Biochemist: Our target is XylDLEGF operon transcriptional activator 2 from *Pseudomonas*, possibly only one domain of it. It belongs to the AraC family of transcription regulators. The binder is an 88-residue minibinder.
Target sequence: MSMTLVAEHYTKIIATKLLETLSSNVSRKGFVEGNPCFERVVQFIEENVKRSISLEQLAELALMSPRSLYTMFEKHTGTTPMNYIRNRKLECVRACLSNPTTNIRSITEVALDYGFLHLGRFAEKYRSTFGELPSDTLSLHKMKCIDSRESSLSSLF
Starting binder sequence: SKNELDIESYYAFFPKKNEKLYLFIKLKDKKLSKKERRKYRKEVIEKLREAGGIEIPIVSFYQKGKNIYILLILNKEDIKKVIKKIEQ

This is the structural model for those sequences.
């Protein structure tokens, strides 16, 4: 069975199981019916996360006025469409910086790949979002890959 | 751990094209201070790790008005591991 079919069948089960740790009333609240317009917009954002995305593109995709699009995003995410997009781009940058299988690239190049042209502002937004600098994320990844030889020196004494 | 919050609503979807599970969670809450939100975020991370058997990164976590909004995104490998944990 393909992983895609398995994930589709398990979507509600996974969600329910994870949420039961946060609240004892998950089964009574139930799974809310999907919002096809919101899902379509979120999927478009994910598919185009490295590109410039305008409010007009999203409004046209959703067949909504900009005002209605803002209301939909506030309801589902608690933020604006453009803030949602920026946070997704920041998370993608963080994933690149912390992925051990990715060629280590300059932080500048990764930020530029996602359209962050003002690198000081990027670093500040990254810190306010994640509580650490981009360089801290990269250093933490390097620490997890540290050769056990250094730890062995510690344990020899 | 002991500070449960009521879930107001949640929904999840799995867009076939990008093969990631999105879980949007809206919590009912008393208004939490900045310090209380940081503490609660850490508790949520630990509870989710215990439930899923993996570290699940919180992509978005913030408060607006009386609600806390949480977004989780699980990739294909995360989904595999969580399914294995659930089936135990």
């Amino acid at each position: 069975m393909s992983m895609t079919l398995v994930a589709e069948h398990y979507t509600k089960i996974i969600a329910t199981k994870l949420l039961e740790t946060l609240s004892s009333n998950v089964s009574r609240k139930g799974f809310v019916e999907g919002n096809p317009c919101f899902e379509r917009v979120v999927q478009f954002i994910e598919e185009n996360v490295k590109r410039s995305i305008s409010l007009e593109q999203l409004a046209e995709l959703a067949l909504m006025s900009p005002r209605s699009l803002y209301t939909m995003f506030e309801k589902h995410t608690g933020t604006t469409p453009m803030n949602y997009i920026r946070n997704r781009k920041l998370e993608c940058v963080r994933a690149c910086l912390s992925n051990p299988t990715t060629n280590i690239r300059s932080i500048t190049e990764v930020a530029l790949d996602y359209g962050f042209l003002h690198l000081g502002r990027f670093a500040e937004k990254y810190r306010s979002t994640f509580g650490e600098l981009p360089s801290d994320t990269l250093s933490l990844h390097k620490m997890k890959c540290i050769d056990s030889r250094e730890s062995s020196l510690s344990s020899l004494f | 751990s002991k500070n449960e919050l009521d879930i107001e609503s949640y929904y999840a979807f799995f867009p076939k094209k990008n093969e990631k599970l999105y879980l949007f969670i809206k919590l009912k809450d008393k208004k939490l201070s900045k310090k209380e939100r940081r503490k609660y975020r850490k508790e949520v991370i630990e509870k989710l790790r215990e439930a899923g058997g993996i570290e699940i990164p919180i992509v978005s976590f913030y408060q607006k008005g009386k609600n806390i909004y949480i977004l989780l995104i699980l990739n294909k490998e995360d989904i595999k591991k969580v399914i294995k944990k659930i089936e135990q």
What does the site look like?

Structural biologist: It is mostly helical. One face runs from the target's M3 to L22, with greasy residues such as I14, L18, L19 and L22. A loop from S23 to N35 follows, including F31 and V32. Further helices contribute F38, V42, Y84 and several charges: E39, E46, E47, E74 and E91 are acidic, while K17 and R88 are basic. So the site offers both oily patches and charged partners. Everything we discuss, structures and binding effects alike, is a plausible computed prediction that no experiment has checked.

Biochemist: In the first step, should I prioritize E4K + Y11P when choosing which binders to make?

Structural biologist: No, deprioritize it; predicted binding falls sharply, and the parent stays as it was. E4, in an early binder loop, hydrogen-bonds to the target's S24 and touches S23. Y11, on the first strand, lies against the target's V32, F38, E39 and H76. With both mutations, the model no longer finds a dependable placement for either residue. Proline probably suits a strand badly, since it lacks the backbone N-H that strands use for pairing, but the two changes can't be separated.

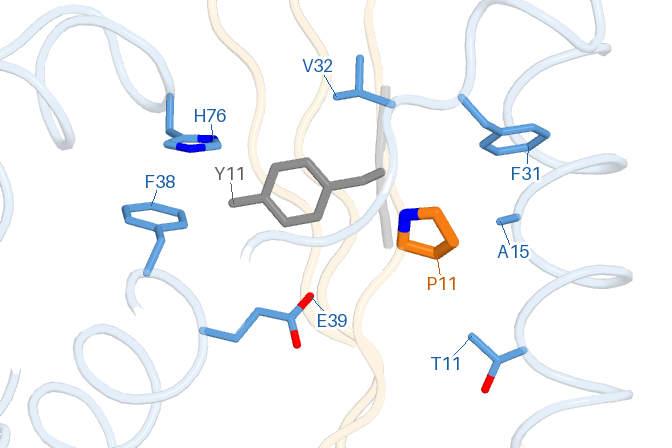
Close-up of Y11P, with the old side chain in gray, the new one in orange and target residues including V32, F38, E39 and H76 in blue. In every panel, a dashed line is a polar contact in that particular model; some don't hold up in repeat predictions, and the text doesn't count them.

Biochemist: Next, K17M + L21E. Can you tell me whether predicted binding to the target gets worse or better?

Structural biologist: Worse, most likely, and by a large margin; the parent is kept. K17 sits in a binder loop and forms a salt bridge with the target's E47. L21, on the second strand, rests on the target's T11 and I14. The variant has no reliable modelled pose. Methionine can't replace lysine's charge, and glutamate puts a charge where leucine met an oily side chain, so either change could plausibly hurt.

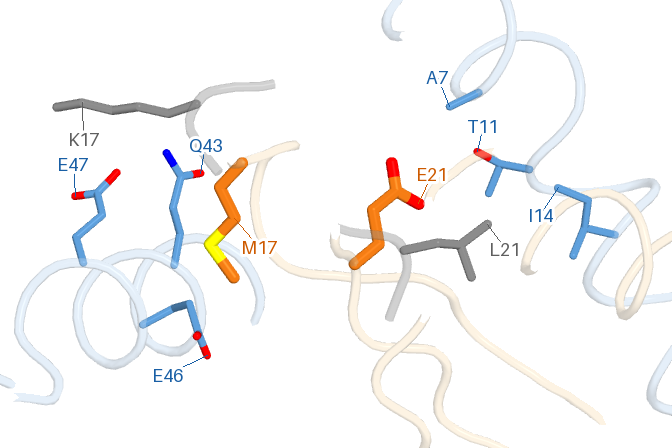
K17M and L21E, with the variant laid onto the earlier design's pose, near the target's T11, I14, E46 and E47.

Biochemist: Does the V59F + L71R variant bind the target less well than the parent?

Structural biologist: No, it is predicted to bind better, so both mutations carry forward. Position 59 is on the third strand, where valine touches the target's R88; phenylalanine only grazes E91. Position 71 is on the fourth strand, where leucine packs against Y84. The new arginine instead forms a salt bridge with the target's E91, though it also lies near the like-charged R88. That opposite-charge pairing is a likely contributor, but V59F arrived with it and may share the credit.

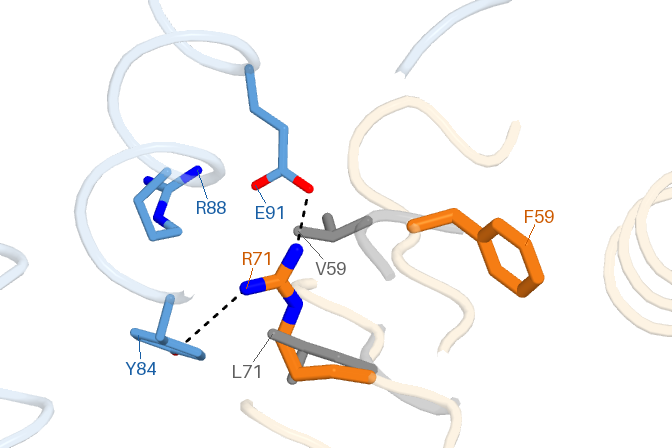
Close-up of L71R and V59F beside the target's Y84, R88 and E91.

Biochemist: True or false: S9N + Y69Q would outperform this new parent in binding the target.

Structural biologist: False, the two are predicted to tie, and the parent stays. S9, on the first strand, only brushes the target's G30 and V32; asparagine settles against V32. Y69, on the fourth strand, lies on T77 and G78. Glutamine keeps those contacts and its side chain adds hydrogen bonds to the backbone of E74 and K75. Those polar gains may simply offset the lost aromatic ring.

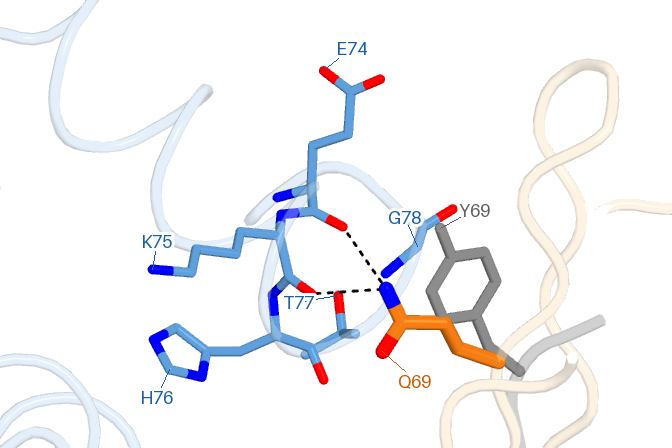
Close-up of Y69Q near the target's E74, K75, H76, T77 and G78.

Biochemist: Is predicted binding to the target enhanced by E8R + I86V?

Structural biologist: No, essentially unaltered, so neither mutation is kept. Position 8, at the start of the first strand, merely grazes the target's G30 with either side chain. I86, near the end of the second binder helix, packs against the target's K17; valine does too, and also reaches I13. Valine is smaller but still greasy, which probably explains why the swap is tolerated.

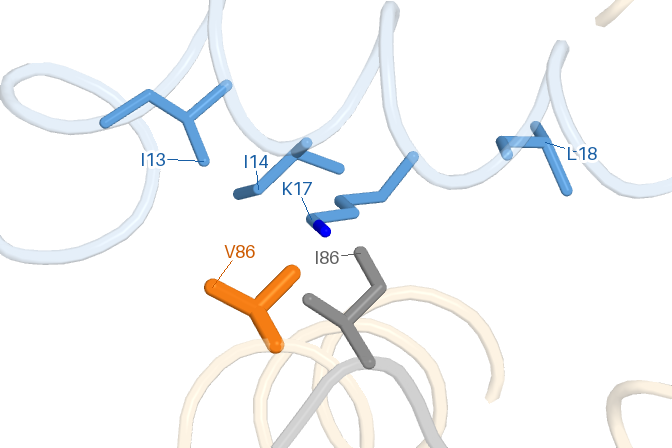
Close-up of I86V near the target's I13, I14, K17 and L18.

Biochemist: Should I prioritize Y22H + Y69F when choosing which binders to make?

Structural biologist: Yes, prioritize it; predicted binding rises, and both mutations join the parent. Y22, on the second strand, packs on the target's V42 and E46 and hydrogen-bonds to E46. Histidine keeps only the packing on E46. At position 69, phenylalanine holds the tyrosine's contacts with T77 and G78 and adds H76. Keeping an aromatic ring there may help, but the pair was tested together, and the contacts don't say how much each contributes.

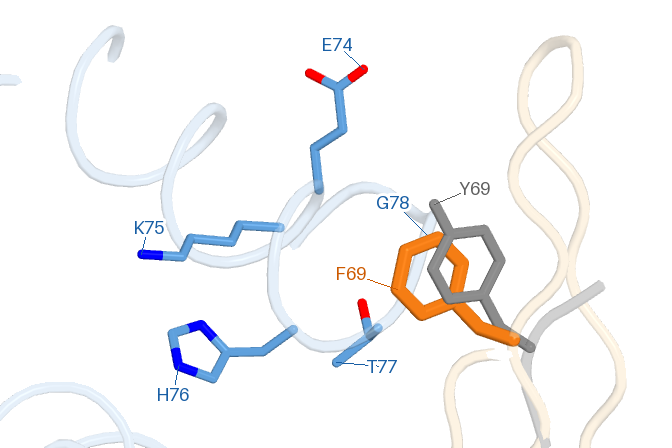
Close-up of Y69F near the target's K75, H76, T77 and G78.

Biochemist: Now Y10F + I25Q. Does predicted binding get worse or better?

Structural biologist: Worse, most likely, and severely; the parent stands. Y10, on the first strand, nestles among the target's A15, T16, L19, V26 and F31. Its side chain also hydrogen-bonds to T16 and to the backbone of S27. I25, on the second strand, packs on L19. The variant loses any trustworthy modelled pose. Phenylalanine lacks the hydroxyl needed for those hydrogen bonds, and glutamine is a polar replacement beside a leucine; the blame can't be divided.

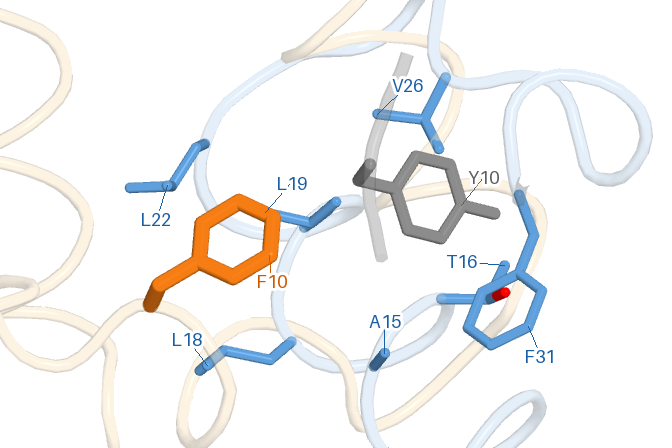
Y10F, with the variant laid onto the earlier design's pose, near the target's A15, T16, L19, V26 and F31.

Biochemist: Does the F24I + I83W variant bind the target less well than the parent?

Structural biologist: Yes, less well, by prediction, so the parent is unchanged. F24, on the second strand, packs on the target's F38, T77 and Y84; isoleucine loses Y84. On the second helix, I83 touches I14, while tryptophan spreads over M3, V6, Y10 and I14, all on the target. The extra contacts at 83 don't rescue the variant. Losing the aromatic ring beside Y84 is a reasonable suspect, though not an isolated one.

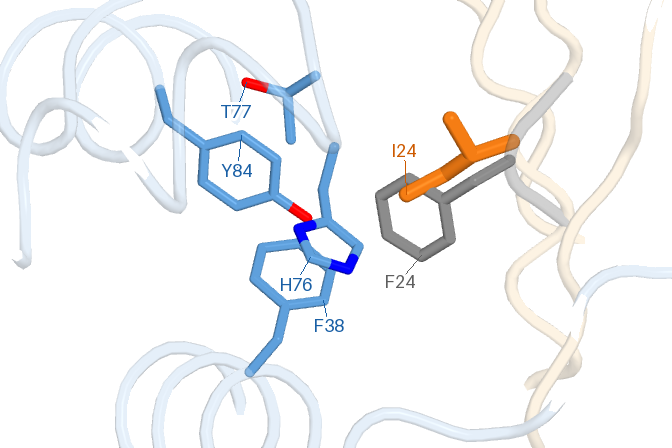
Close-up of F24I near the target's F38, H76, T77 and Y84.

Biochemist: True or false: F24G + K64R would outperform the parent in binding the target.

Structural biologist: False, it is predicted to underperform badly, and the parent remains. Glycine at 24 has no side chain to fill the space, and the contacts with the target's F38, T77 and Y84 vanish. K64, on the third strand, pairs with the target's E74, and arginine preserves both that salt bridge and the packing. The contacts therefore point toward F24G as the likelier problem, without proving it.

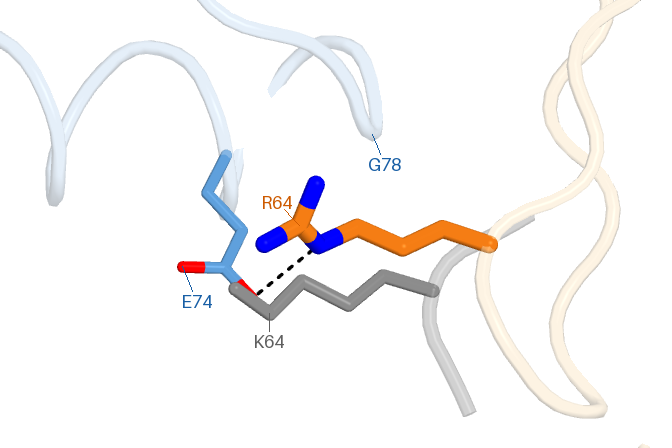
Close-up of K64R near the target's E74 and G78.

Biochemist: Is predicted binding enhanced by L5I + F14Y?

Structural biologist: No, essentially unaltered; the parent is retained. Both positions are in binder loops. L5 packs on the target's L22, and its backbone hydrogen-bonds to S23. Isoleucine keeps the backbone bond but loses the packing. F14 rests on A7, whereas tyrosine only skims T11. These local losses evidently cost little in the model, but the contacts don't show what compensates.

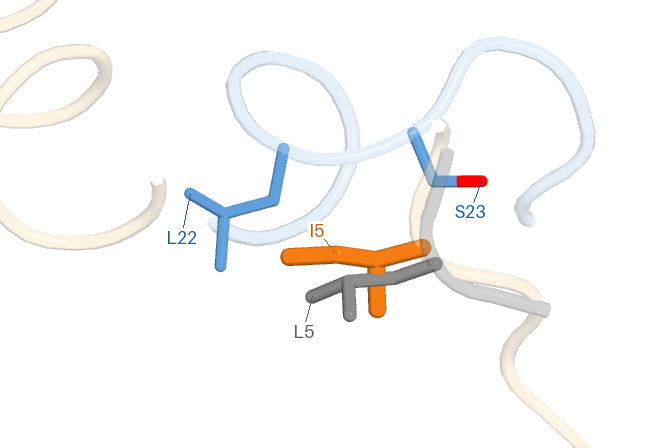
Close-up of L5I near the target's L22 and S23.

Biochemist: Should I prioritize F14I + I58H when choosing which binders to make?

Structural biologist: No particular reason; predicted binding is unchanged, and so is the parent. Isoleucine at 14 still packs on the target's A7. I58, on the third strand, lies against E91. Histidine gives that up, hydrogen-bonds to R88 and packs on C92. Trading a greasy contact for a polar one may roughly balance out here.

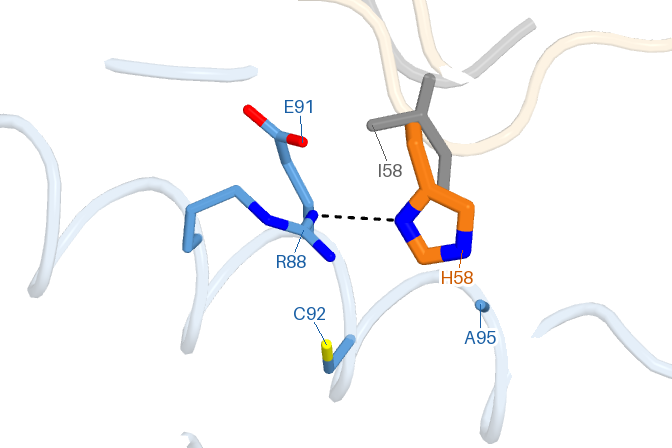
Close-up of I58H near the target's R88, E91, C92 and A95.

Biochemist: And K47R + I79V: is predicted binding worse or better?

Structural biologist: Most likely neither, so the parent carries on. K47, on the first helix, grazes the target's L22. Arginine packs on it and its side chain hydrogen-bonds to L22's backbone. I79, on the second helix, brushes I14, and the shorter valine loses even that. The gain at 47 looks attractive locally, yet it brings no predicted advantage overall.

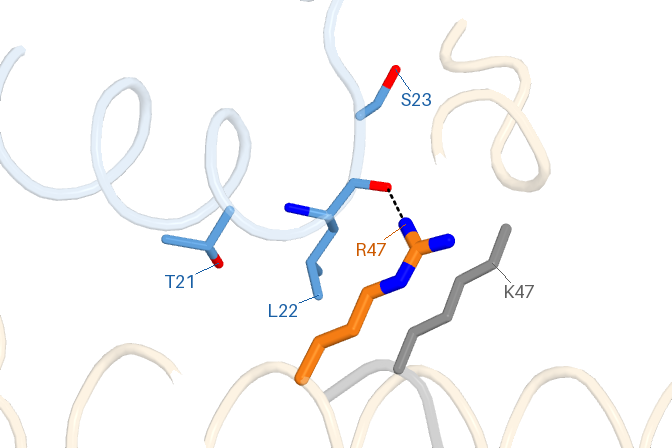
Close-up of K47R near the target's T21, L22 and S23.

Biochemist: Does the S9G + G52A variant bind the target less well than the parent?

Structural biologist: No, it is predicted to bind better, and both mutations are carried forward. Glycine at 9 drops the serine's faint touches on the target's G30 and V32. Alanine at 52, on the first helix, only grazes L18, where glycine touched nothing. Such small contact changes don't explain the gain. Alanine generally favors helices more than glycine does, so a steadier binder helix is one possibility.

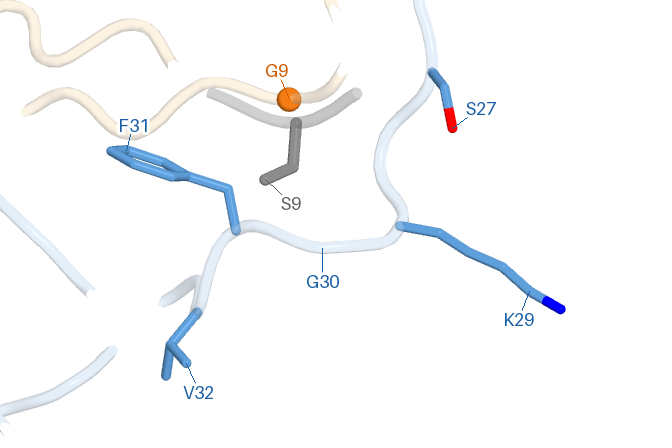
Close-up of S9G near the target's S27, K29, G30, F31 and V32.

Biochemist: True or false: A12D + F24N would outperform this updated parent.

Structural biologist: False, it is predicted to fall far short, and the parent stays. A12, on the first strand, lightly touches the target's T11 and A15. F24 still packs on F38, T77 and Y84. Neither replacement has a dependable modelled position. Aspartate adds charge and asparagine swaps an aromatic ring for a small polar group; both seem poor matches for these surroundings, but their effects are entangled.

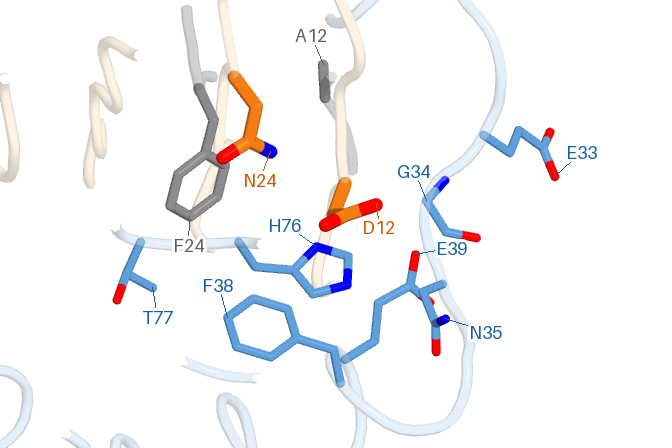
Close-up of A12D and F24N near the target's F38, E39, H76 and T77.

Biochemist: Is predicted binding enhanced by Y10E + I73R?

Structural biologist: No, strongly diminished, so the parent is kept. Y10 still packs among the target's A15, T16, L19, V26 and F31 and hydrogen-bonds to T16. I73, on the fourth strand, packs on R88. The model can't settle the variant on the site. Glutamate brings charge into a largely oily pocket, and arginine at 73 would face a like charge, so both are plausible culprits.

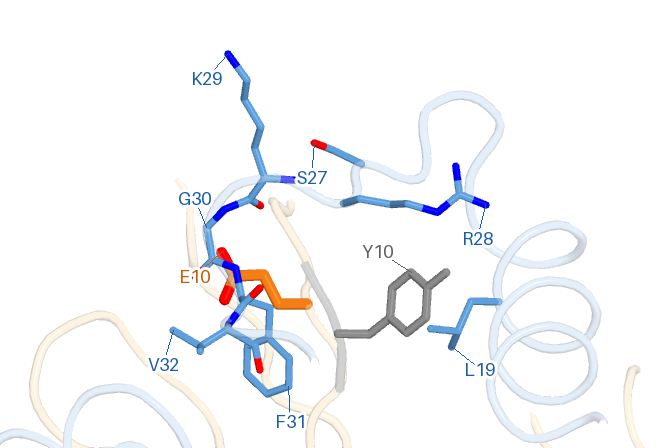
Y10E, with the variant laid onto the earlier design's pose, near the target's L19, G30, F31 and V32.

Biochemist: Should I prioritize E4M + I86Y when choosing which binders to make?

Structural biologist: No particular reason; predicted binding is unchanged, and the parent holds. E4 now only grazes the target's L22, S23 and S24, and methionine keeps just the L22 touch. At 86, isoleucine packs on I14 and K17, while tyrosine keeps K17 and exchanges I14 for T21. That position apparently accepts side chains of quite different size.

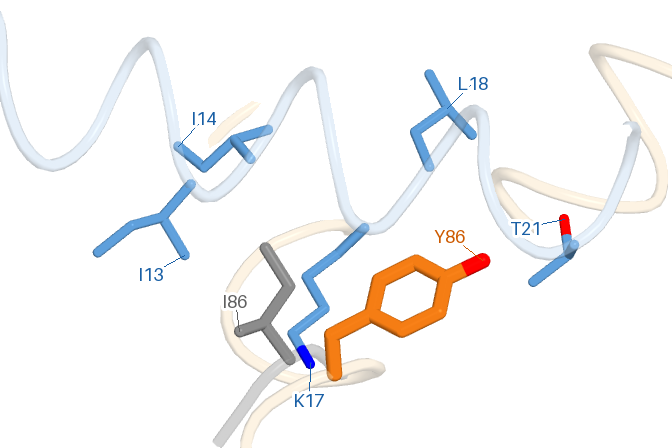
Close-up of I86Y near the target's I13, I14, K17, L18 and T21.

Biochemist: What about N3S + L5Q, better or worse in predicted binding?

Structural biologist: Most likely neither, and the parent is unchanged. N3, near the binder's start, barely meets the target's L22, and serine loses contact. L5 packs on L22 and pairs with it backbone to backbone. Glutamine keeps the packing but not the pairing. The retained packing may be why so polar a swap is tolerated.

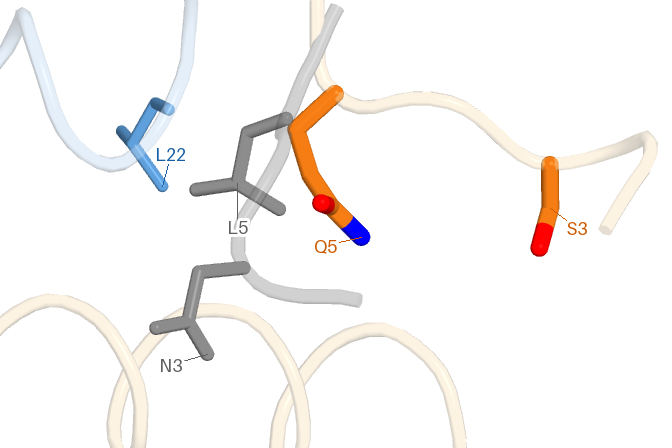
Close-up of L5Q and N3S near the target's L22.

Biochemist: Does the L5Y + L48K variant bind the target less well than the parent?

Structural biologist: Yes, less well, by prediction, so neither mutation is adopted. Tyrosine at 5 loses both the packing and the backbone pairing with the target's L22, though its backbone hydrogen-bonds to S23. L48, on the first helix, also packs on L22; lysine merely skims T21 and L22. A charged group is probably a poor substitute for leucine against that oily residue, but L5Y may contribute too.

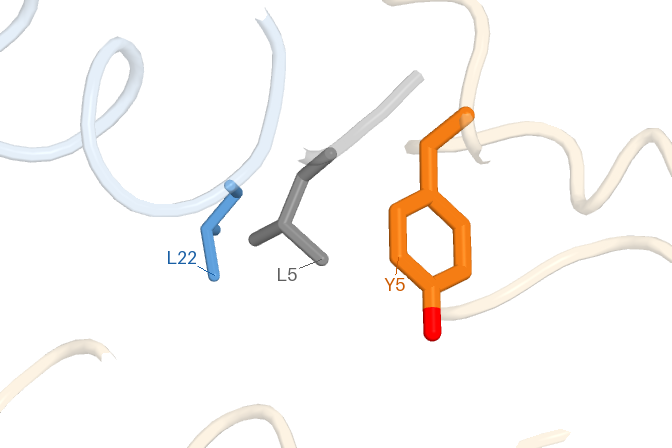
Close-up of L5Y near the target's L22, with the old binder laid onto the new pose.

Biochemist: So which design is the overall best?

Structural biologist: The parent from S9G + G52A. Relative to the start, it carries V59F, L71R, Y22H, Y69F, S9G and G52A, and its predicted binding is far better.
Final binder sequence: SKNELDIEGYYAFFPKKNEKLHLFIKLKDKKLSKKERRKYRKEVIEKLREAAGIEIPIFSFYQKGKNIFIRLILNKEDIKKVIKKIEQ

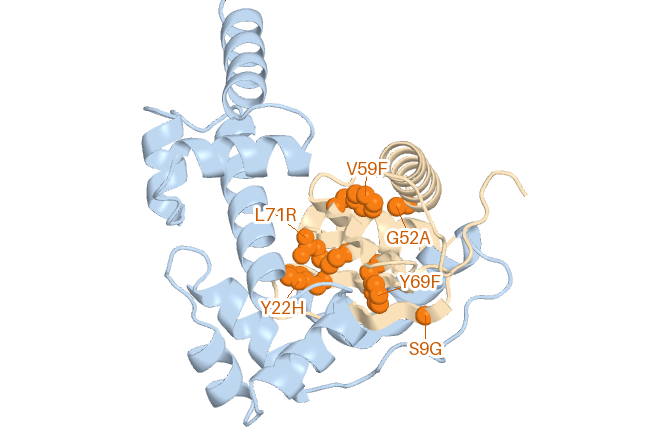
The whole final complex, with the target in pale blue, the binder in pale orange and the side chains that differ from the start as orange spheres.

Biochemist: What does this target want from a binder, then?

Structural biologist: The predictions favor an aromatic center. Keep phenylalanine at 24, against the target's F38, T77 and Y84: isoleucine, glycine and asparagine all came with losses, though always alongside another mutation. Keep tyrosine at 10, which combines oily packing with a hydrogen bond to T16; phenylalanine and glutamate both appeared in variants that failed badly in the model, again with partners.

Around that center, match charges. Arginine at 71 can pair with the target's E91, and lysine or arginine at 64 with E74. Phenylalanine at 69 suits the patch around H76 and T77, although glutamine also held level with the tyrosine it replaced. Greasy side chains look sensible at 21, 25 and 48, facing the target's helical face.

Other positions seem more forgiving. Position 14 accepts tyrosine or isoleucine, 86 accepts valine or tyrosine, and 5 accepts isoleucine or glutamine; tyrosine at 5 is doubtful because it came with L48K. Be wary of proline at 11, and of new charges at 10, 12, 21 and 48. Those warnings rest on paired mutations, so testing each change alone would be the clearest way to sharpen them.